Minibinder variants against a Bacteroidota anti-sigma factor antagonist

The target is an anti-sigma factor antagonist from Bacteroidota, and the sequence used may represent a single domain of the protein.

Target sequence: MINIENIDKVDIITFSIDKINALITDDIRSEISKLFENANRKVVIDLKGVQYIDSSGFGCFLSIMKAARNNYGTLKFTSPEPSVMEVFKTLHLNTVFEIYDDRDECVRSMM

Its binding site is mostly helical and is occupied by a minibinder of 72 residues.

Starting binder sequence: PSKEERDKAMEARIVALIDVLRGIMDGKPFDEIRKNMPEELKKEIGGVPDEELAKKAKELLKELREEIRRKQ

Folding the sequences together gives this model.
């Protein structure tokens, strides 16, 4: 479902699924929020390959963002597919979440 | 109300507005979209005509976005 890889002290989350919806969001939220149990964690959610996110998915990301902030962590997003980026913009969430087009740029911004 | 209570209410309101917009984008019947709204949102925008619902939801999300940024 998700893969977590640590590169340069940044946890990078990738998805093996193309849709983030209510069927899976509780599991995703739990797994990623655990990373922020330790203070000052740096997490990148790599959206490459994700084609659809519903309200549960966005709520999941908002919940994770709160967990990050509660423990001085950093959460950023990268590589959204064009269809998903359009949804972020339509929902006016593209300024709530920090989103990069390029994954290497995103990771560098956390160092 | 406490800061935490306001933050929870704001988040729930954001998710409810996103659910309205996502449903419209997915082509769900407006009757279904309105039925699934939480009561608080129904009171606020239930009187908005179908053809204006997306515009109103986007306006409310813009306002909440500004509040999120100030609190961040």
């Amino acid at each position: 479902m998700i893969n977590i890889e640590n590169i340069d002290k940044v946890d990078i989350i990738t998805f093996s699924i193309d849709k983030i919806n209510a069927l899976i969001t509780d599991d995703i939220r739990s797994e990623i929020s655990k990373l922020f149990e330790n203070a000052n964690r740096k997490v990148v959610i790599d959206l490459k390959g994700v084609q659809y996110i519903d309200s549960s998915g966005f709520g999941c990301f908002l919940s994770i963002m709160k967990a990050a902030r509660n423990n001085y962590g950093t959460l950023k997003f990268t590589s959204p597919e064009p269809s998903v980026m359009e949804v972020f913009k339509t929902l006016h969430l593209n300024t709530v979440f920090e989103i990069y087009d390029d994954r290497d740029e995103c990771v560098r911004s956390m160092m | 109300p406490s800061k935490e209570e306001r933050d929870k209410a704001m988040e729930a309101r954001i998710v409810a507005l996103i659910d309205v917009l996502r449903g419209i984008m997915d082509g769900k019947p407006f009757d279904e979209i309105r039925k699934n709204m939480p009561e608080e949102l129904k009171k606020e925008i239930g009187g908005v005509p179908d053809e204006e619902l997306a515009k109103k939801a986007k306006e409310l999300l813009k306002e909440l976005r500004e509040e999120i940024r100030r609190k961040q």

The site combines the target's nonpolar Phe58, Leu62, Val87, Leu91, Leu93 and Val96 with a more polar stretch from Tyr52 to Ser55 and the basic Arg29, Lys66 and Arg69. The binder meets it with helices 1 and 4. All structures and binding effects described here are computed, not measured. Each variant is made from, and compared with, the current lead, meaning the best design so far. Mutations are always in the binder.

Variant 1. Asp19Asn changes a helix 1 residue that rests against the target's Ser55 and hydrogen-bonds to it. The mutation is predicted to be strongly deleterious, and the starting design remains the current lead. No reliable bound structure emerges. Asparagine is close to aspartate in size, so the loss probably reflects the missing charge or a weaker ability to accept a hydrogen bond.

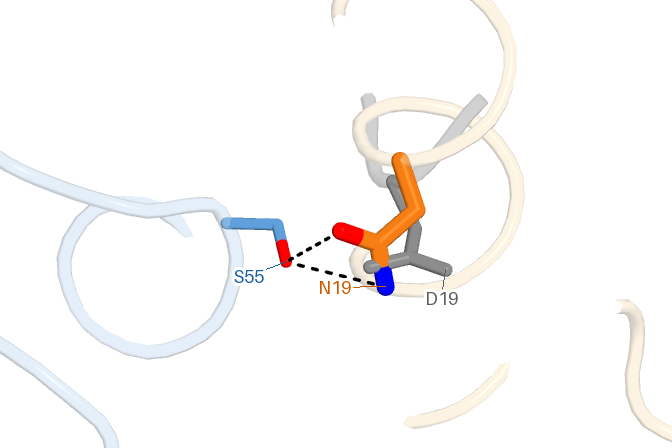
Asp19Asn beside target Ser55, with the old side chain in gray, the new one in orange and the target in blue. These views use one predicted model apiece and draw its polar contacts as dashes; the description keeps to bonds found in a majority of the models.

Variant 2. Leu21Glu puts an acid in place of a helix 1 leucine that lies against target Leu91. Predicted affinity is lower, and the mutation is dropped. The variant cannot be placed on the target with confidence. A likely reason is that a carboxylate gives up favorable contact with water when it sits beside a nonpolar side chain.

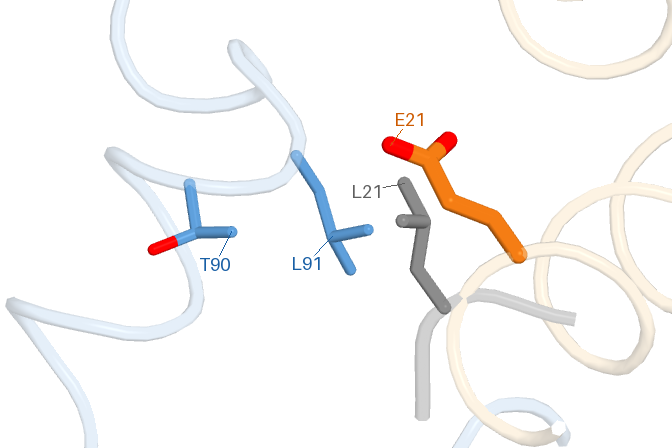
Leu21Glu with target Thr90 and Leu91.

Variant 3. Arg22Met replaces a helix 1 arginine that contacts the target's Tyr52 and Asp54 and hydrogen-bonds to the backbone of its Ile53. The change is predicted to be roughly neutral and is not carried forward. Methionine touches target Tyr52, Asp54 and Phe58 without making that bond. Binder Met25 also loses target Val87, and binder Asp26 loses its hydrogen bond to target Tyr52. The new nonpolar contact may offset these losses.

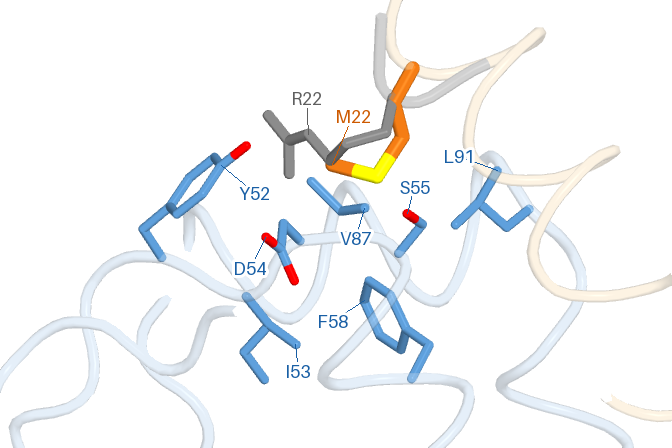
Arg22Met among target residues including Tyr52, Ile53, Asp54 and Phe58.

Variant 4. Ile18Val removes one carbon from a helix 1 side chain nestled among the target's Ser55, Phe58 and Leu91. This is computed to be unfavorable, so isoleucine stays. The bound arrangement is uncertain, but valine is plausibly too short to fill the space between these residues.

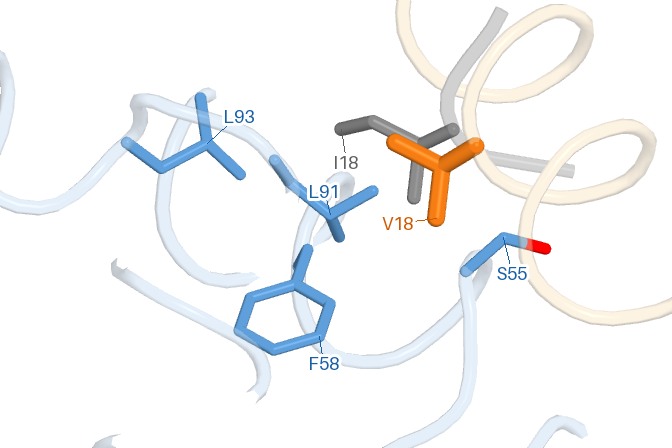
Ile18Val with target Ser55, Phe58, Leu91 and Leu93.

Variant 5. Asp26Gln substitutes a longer, neutral side chain for the helix 1 aspartate that hydrogen-bonds to target Tyr52. It is predicted to diminish binding sharply, and the current lead is unchanged. With no dependable model of the complex, the cause is unclear. Charge or length may matter given the neighboring residues in this design.

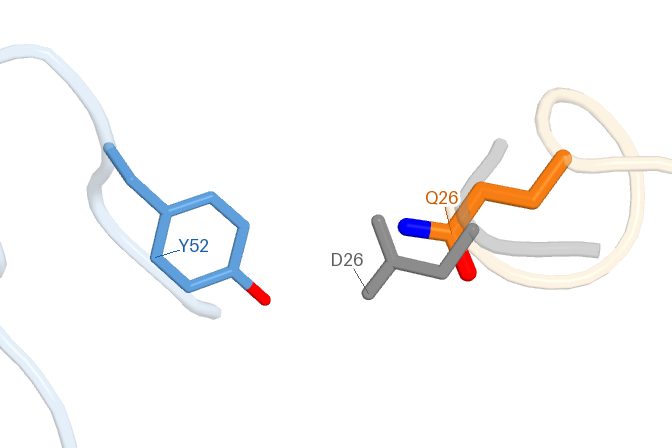
Asp26Gln next to target Tyr52.

Variant 6. Val15Ala shrinks a helix 1 residue that only grazes the target's Ser55 and Gly59. Predicted affinity is much lower, and valine is retained. The variant has no well-defined position on the target. The sparse original contacts hardly explain so large an effect, although valine may supply needed bulk opposite two very small target residues.

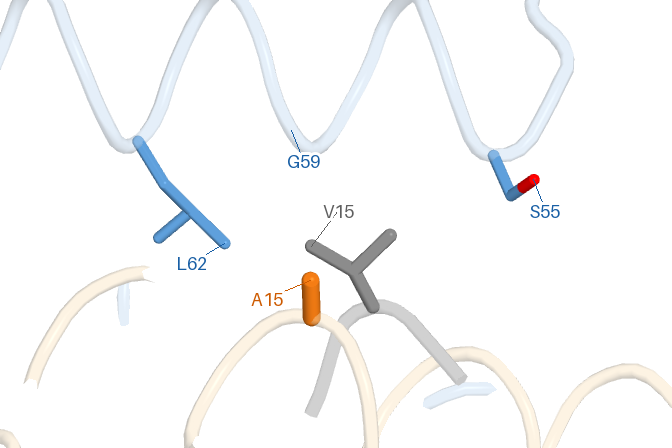
Val15Ala with target Ser55, Gly59 and Leu62.

Variant 7. Lys71Glu reverses the charge of a helix 4 residue that has no persistent contact with the target. The mutation is predicted to be beneficial, and this variant becomes the current lead. Glutamate makes no persistent contact in this model either. The gain may come from longer-range electrostatics, since the target's nearby Lys66 and Arg69 should attract an acid and repel a lysine.

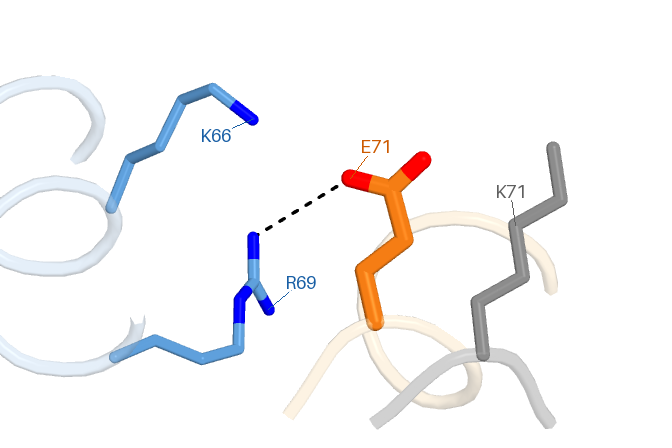
Lys71Glu with target Lys66 and Arg69.

Variant 8. Arg22Leu and Asp26Gln are made together in helix 1. In the current lead, Arg22 lies against the target's Tyr52, Asp54 and Val87, while Asp26 touches and hydrogen-bonds to the same tyrosine. The pair is predicted to boost binding greatly, and both mutations are carried forward. Leu22 contacts target Asp54, and Gln26 keeps the bond to target Tyr52. Elsewhere, binder Glu11 gains a salt bridge to target Arg29 and a contact with target Gly59, and binder Arg65 bonds to the backbone of target Leu91. This suggests that the binder settles differently across the site. Given variant 5, the effect of Gln26 appears to depend on its sequence context, though neither mutation can be credited alone.

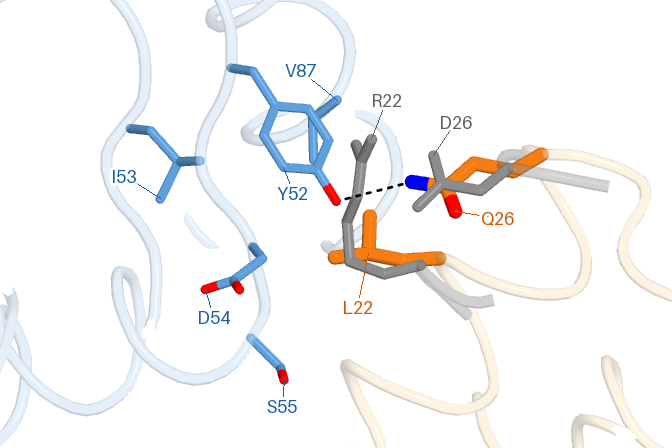
Arg22Leu and Asp26Gln with target residues including Tyr52, Asp54 and Val87.

Variant 9. Asp7Gly and Met10Gln both fall early in helix 1. Asp7 engages target Lys66 through packing, a salt bridge and a backbone hydrogen bond, whereas Met10 has no lasting target contact. The combination is computed to be unfavorable and is set aside. Gly7 only brushes the lysine, and Gln10 finds no regular partner. Loss of the salt bridge and glycine's tendency to loosen helices are plausible causes, but a contribution from Gln10 cannot be excluded.

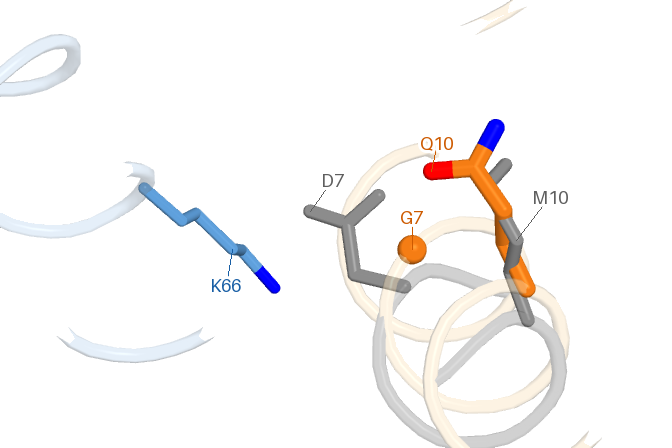
Asp7Gly and Met10Gln with target Lys66.

Variant 10. Val15Ser places a small polar side chain where valine now rests against target Ser55. The change is predicted to be severely damaging and is not kept. Modelling gives no trustworthy complex. Together with the alanine result, this suggests that position 15 needs more nonpolar bulk than either small residue provides.

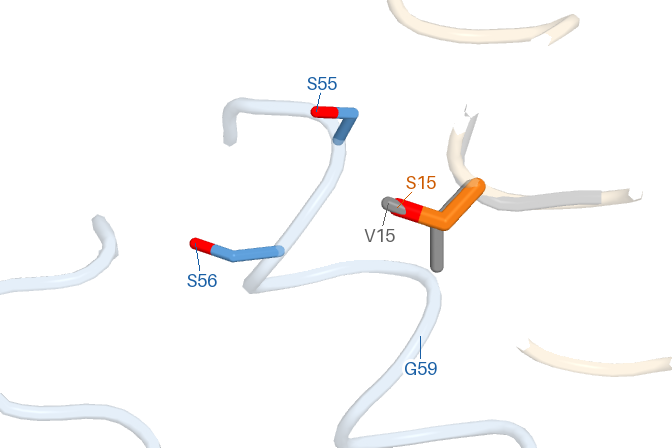
Val15Ser, overlaid on the current lead's pose, with target Ser55, Ser56 and Gly59.

Variant 11. Asp7Ser and Ile68Val alter the salt-bridge partner of target Lys66 and a helix 4 residue that makes a backbone hydrogen bond with target Arg69. Predicted affinity is far lower, so the current lead stands. Ser7 hydrogen-bonds to the lysine but offers no opposing charge, and Val68 has no consistent target contact. Binder Glu11 trades the target's Arg29 and Gly59 for a bond to its Ser63 backbone, while binder Leu22 picks up target Ser55. The lost salt bridges may matter, although the effects of the two mutations cannot be separated.

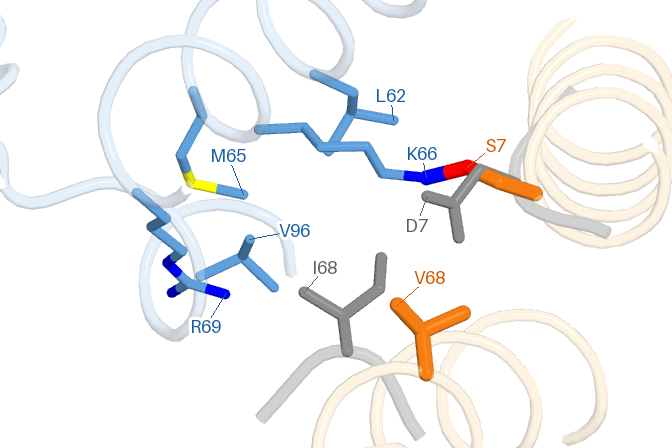
Ile68Val and Asp7Ser with target residues including Leu62, Lys66 and Arg69.

Variant 12. Leu21Met exchanges the leucine facing target Leu91 for an unbranched nonpolar residue. It is predicted to diminish binding, and leucine stays. Methionine reaches the same target residue, so the contacts alone do not explain the result. Its more flexible chain may fit less snugly or cost more to hold in place.

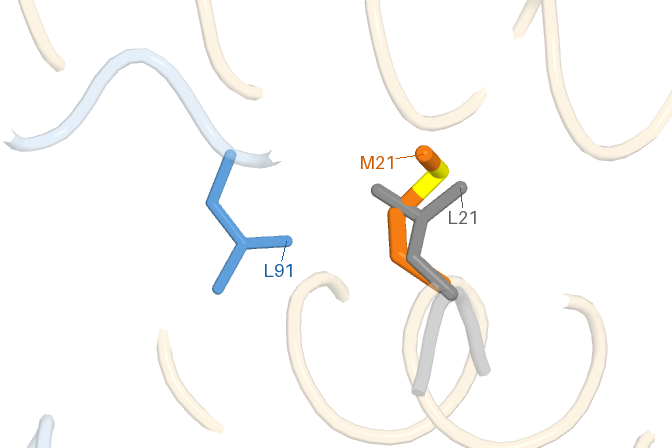
Leu21Met beside target Leu91.

Variant 13. Leu21Glu is now made in the current lead, where the leucine still contacts target Leu91. The mutation is predicted to be deleterious, as in variant 2, and is discarded. This time the model places glutamate against that target leucine. Contact alone is evidently not enough, and the results at position 21 point to a preference for leucine's shape as well as its nonpolar character.

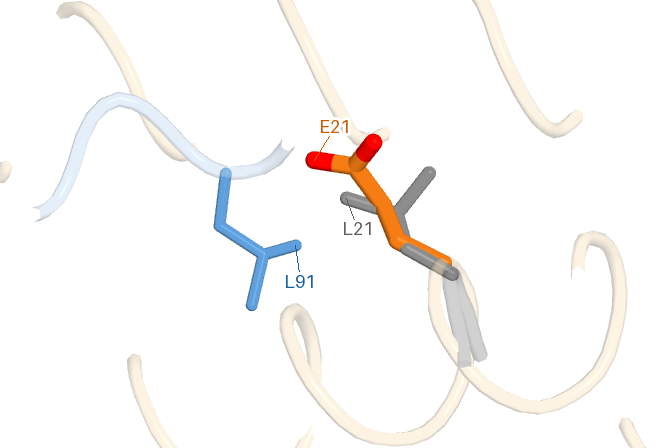
Leu21Glu beside target Leu91.

Variant 14. Leu61Tyr introduces an aromatic ring at a helix 4 position that also leans on target Leu91. This is computed to be highly unfavorable, leaving the current lead in place. Tyrosine keeps the contact and hydrogen-bonds to that residue's backbone, but binder Arg65 loses its own bond there. Binder Leu21 parts from target Leu91, and binder Leu22 shifts onto it from target Asp54. The larger ring probably crowds its neighbors, costing more than the new bond returns.

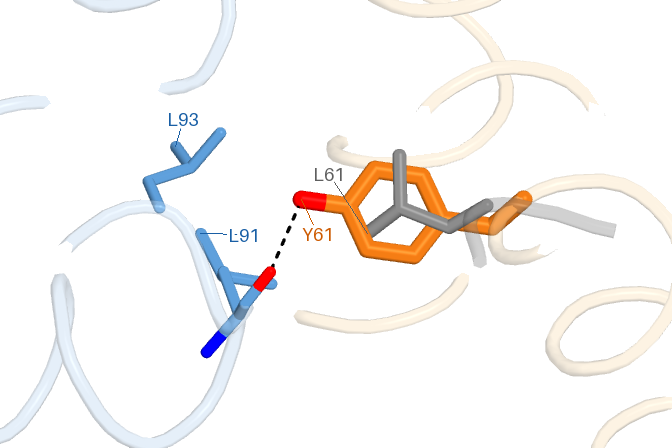
Leu61Tyr with target Leu91 and Leu93.

Variant 15. Ile14Leu moves the branch point of a helix 1 side chain that sits against target Leu62. The mutation is predicted to be highly advantageous, and the variant becomes the current lead. Leu14 keeps the same partner, while binder Ile18, Leu22 and Ile68 gain contacts with target Leu93, Val87 and Leu62, respectively. Since the side chain's size is unchanged, its shape likely lets both helices seat more closely on the nonpolar surface.

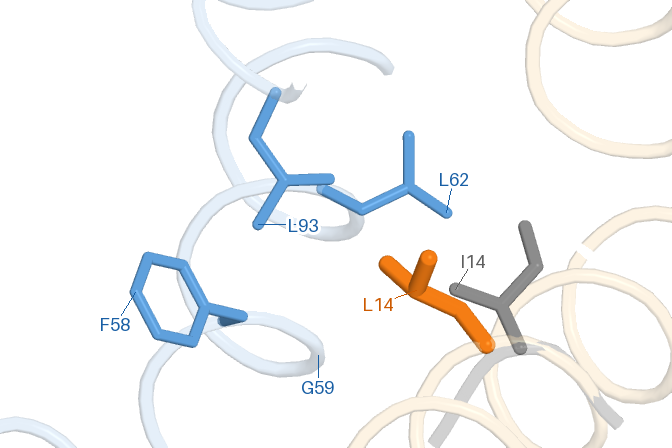
Ile14Leu with target Phe58, Gly59, Leu62 and Leu93.

Variant 16. Gln26Trp is combined with Arg65Gln in helix 4. Gln26 hydrogen-bonds to target Tyr52, while Arg65 bonds to the target backbone at Leu91 and His92 and lies against its His92 and Val96. Predicted affinity is lower, and neither mutation is adopted. Trp26 makes only glancing contact with the tyrosine. Gln65 retains the backbone bonds and the valine contact but no longer packs against target His92, and binder Arg69 loses its bond to the backbone of target Thr95. Either mutation could be responsible.

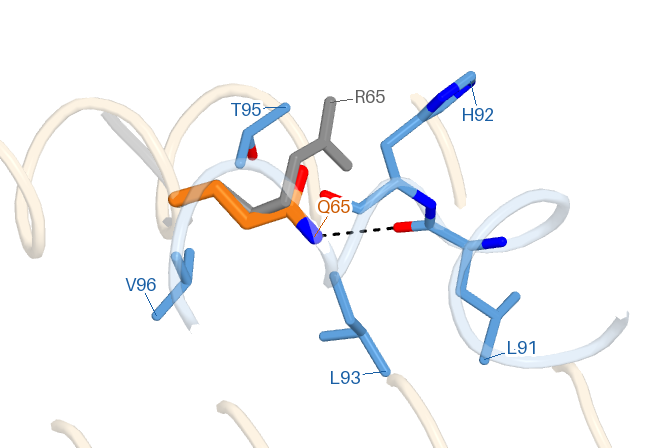
Arg65Gln with target residues including Leu91, His92, Thr95 and Val96.

Variant 17. Ile18Leu reshapes the side chain that now contacts the target's Ser55, Phe58, Leu91 and Leu93. It is predicted to be tolerated, with about the same binding, and the current lead keeps isoleucine. Leu18 holds all of those contacts except target Leu91, which binder Met25 picks up, and binder Ile68 gains target Val96. Compared with the valine result, this suggests that volume matters more than branching here.

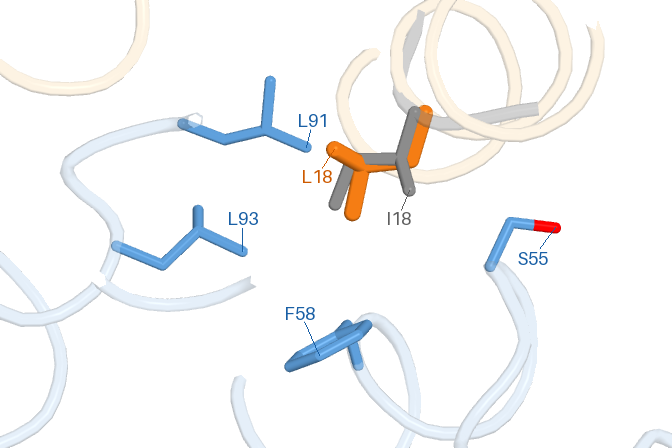
Ile18Leu with target Ser55, Phe58, Leu91 and Leu93.

Variant 18. Leu14Tyr and Arg65Tyr put a ring on each interface helix. Leu14 contacts target Leu62, and Arg65 touches target His92 and Val96 while bonding to the backbone of target Leu91 and His92. The pair is predicted to be strongly deleterious and is not kept. Both tyrosines touch target Leu62, and Tyr65 adds target Leu93 but loses the His92 backbone bond. Binder Asp7, Ile18 and Leu22 lose packing against target Lys66, Leu93 and Val87, respectively, although binder Glu11, Leu22 and Ile68 make new contacts. The added bulk may disturb how the helices sit, but neither ring is tested alone.

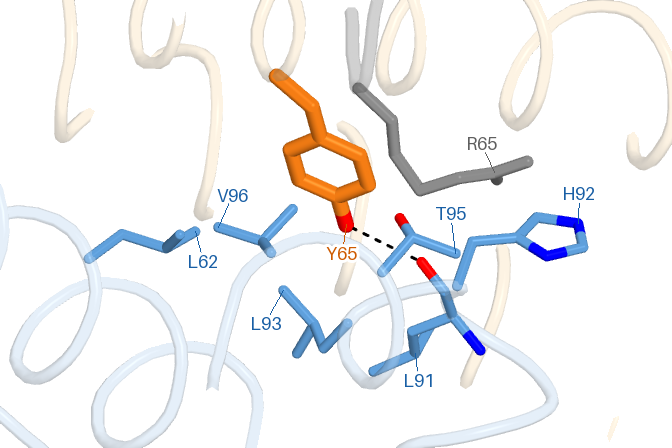
Arg65Tyr with target residues including Leu62, His92, Leu93 and Val96.

The best design overall is variant 15, which carries Ile14Leu, Arg22Leu, Asp26Gln and Lys71Glu. Its predicted affinity is much higher than that of the starting design, and its interface is modelled with confidence.

Final binder sequence: PSKEERDKAMEARLVALIDVLLGIMQGKPFDEIRKNMPEELKKEIGGVPDEELAKKAKELLKELREEIRREQ

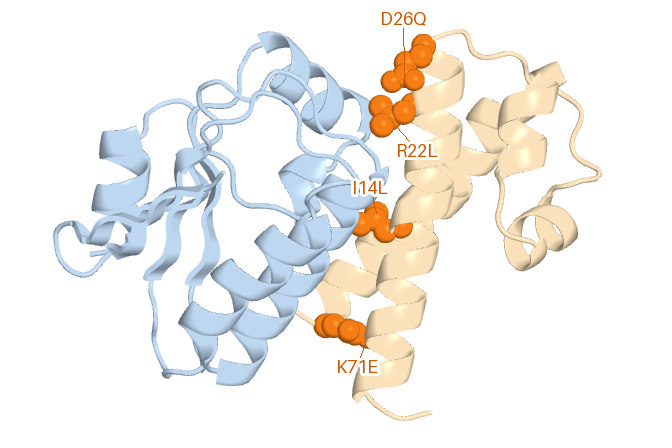
The final complex, with the target in pale blue, the binder in pale orange and the side chains that differ from the start as orange spheres.

Against this target, the predictions favor a closely fitted aliphatic core. On the binder, this means leucine at 14 against target Leu62, valine at 15 against target Ser55, isoleucine or leucine at 18 against target Phe58 and Leu93, and leucines at 21 and 61 around target Leu91. Binder Leu22 and Gln26 are favored as a pair, with the leucine meeting target Asp54 and Val87 and the glutamine bonding to target Tyr52.

Around that core, the predictions favor acids facing the target's basic residues. In the final model, binder Asp7 and Glu71 form salt bridges with target Lys66, and binder Glu11 forms one with target Arg29. Binder Arg65 bonds to the target backbone at Leu91 and His92, although it, like Asp7, is only varied alongside other mutations. Binder Asp19 also appears worth keeping, given variant 1, even though it is not among the final contacts. The changes to avoid are those predicted to diminish binding: smaller side chains at binder positions 15 and 18, glutamate or methionine at 21, Gln26 alone in the starting sequence, and tyrosine at 61 or at 14 and 65 together.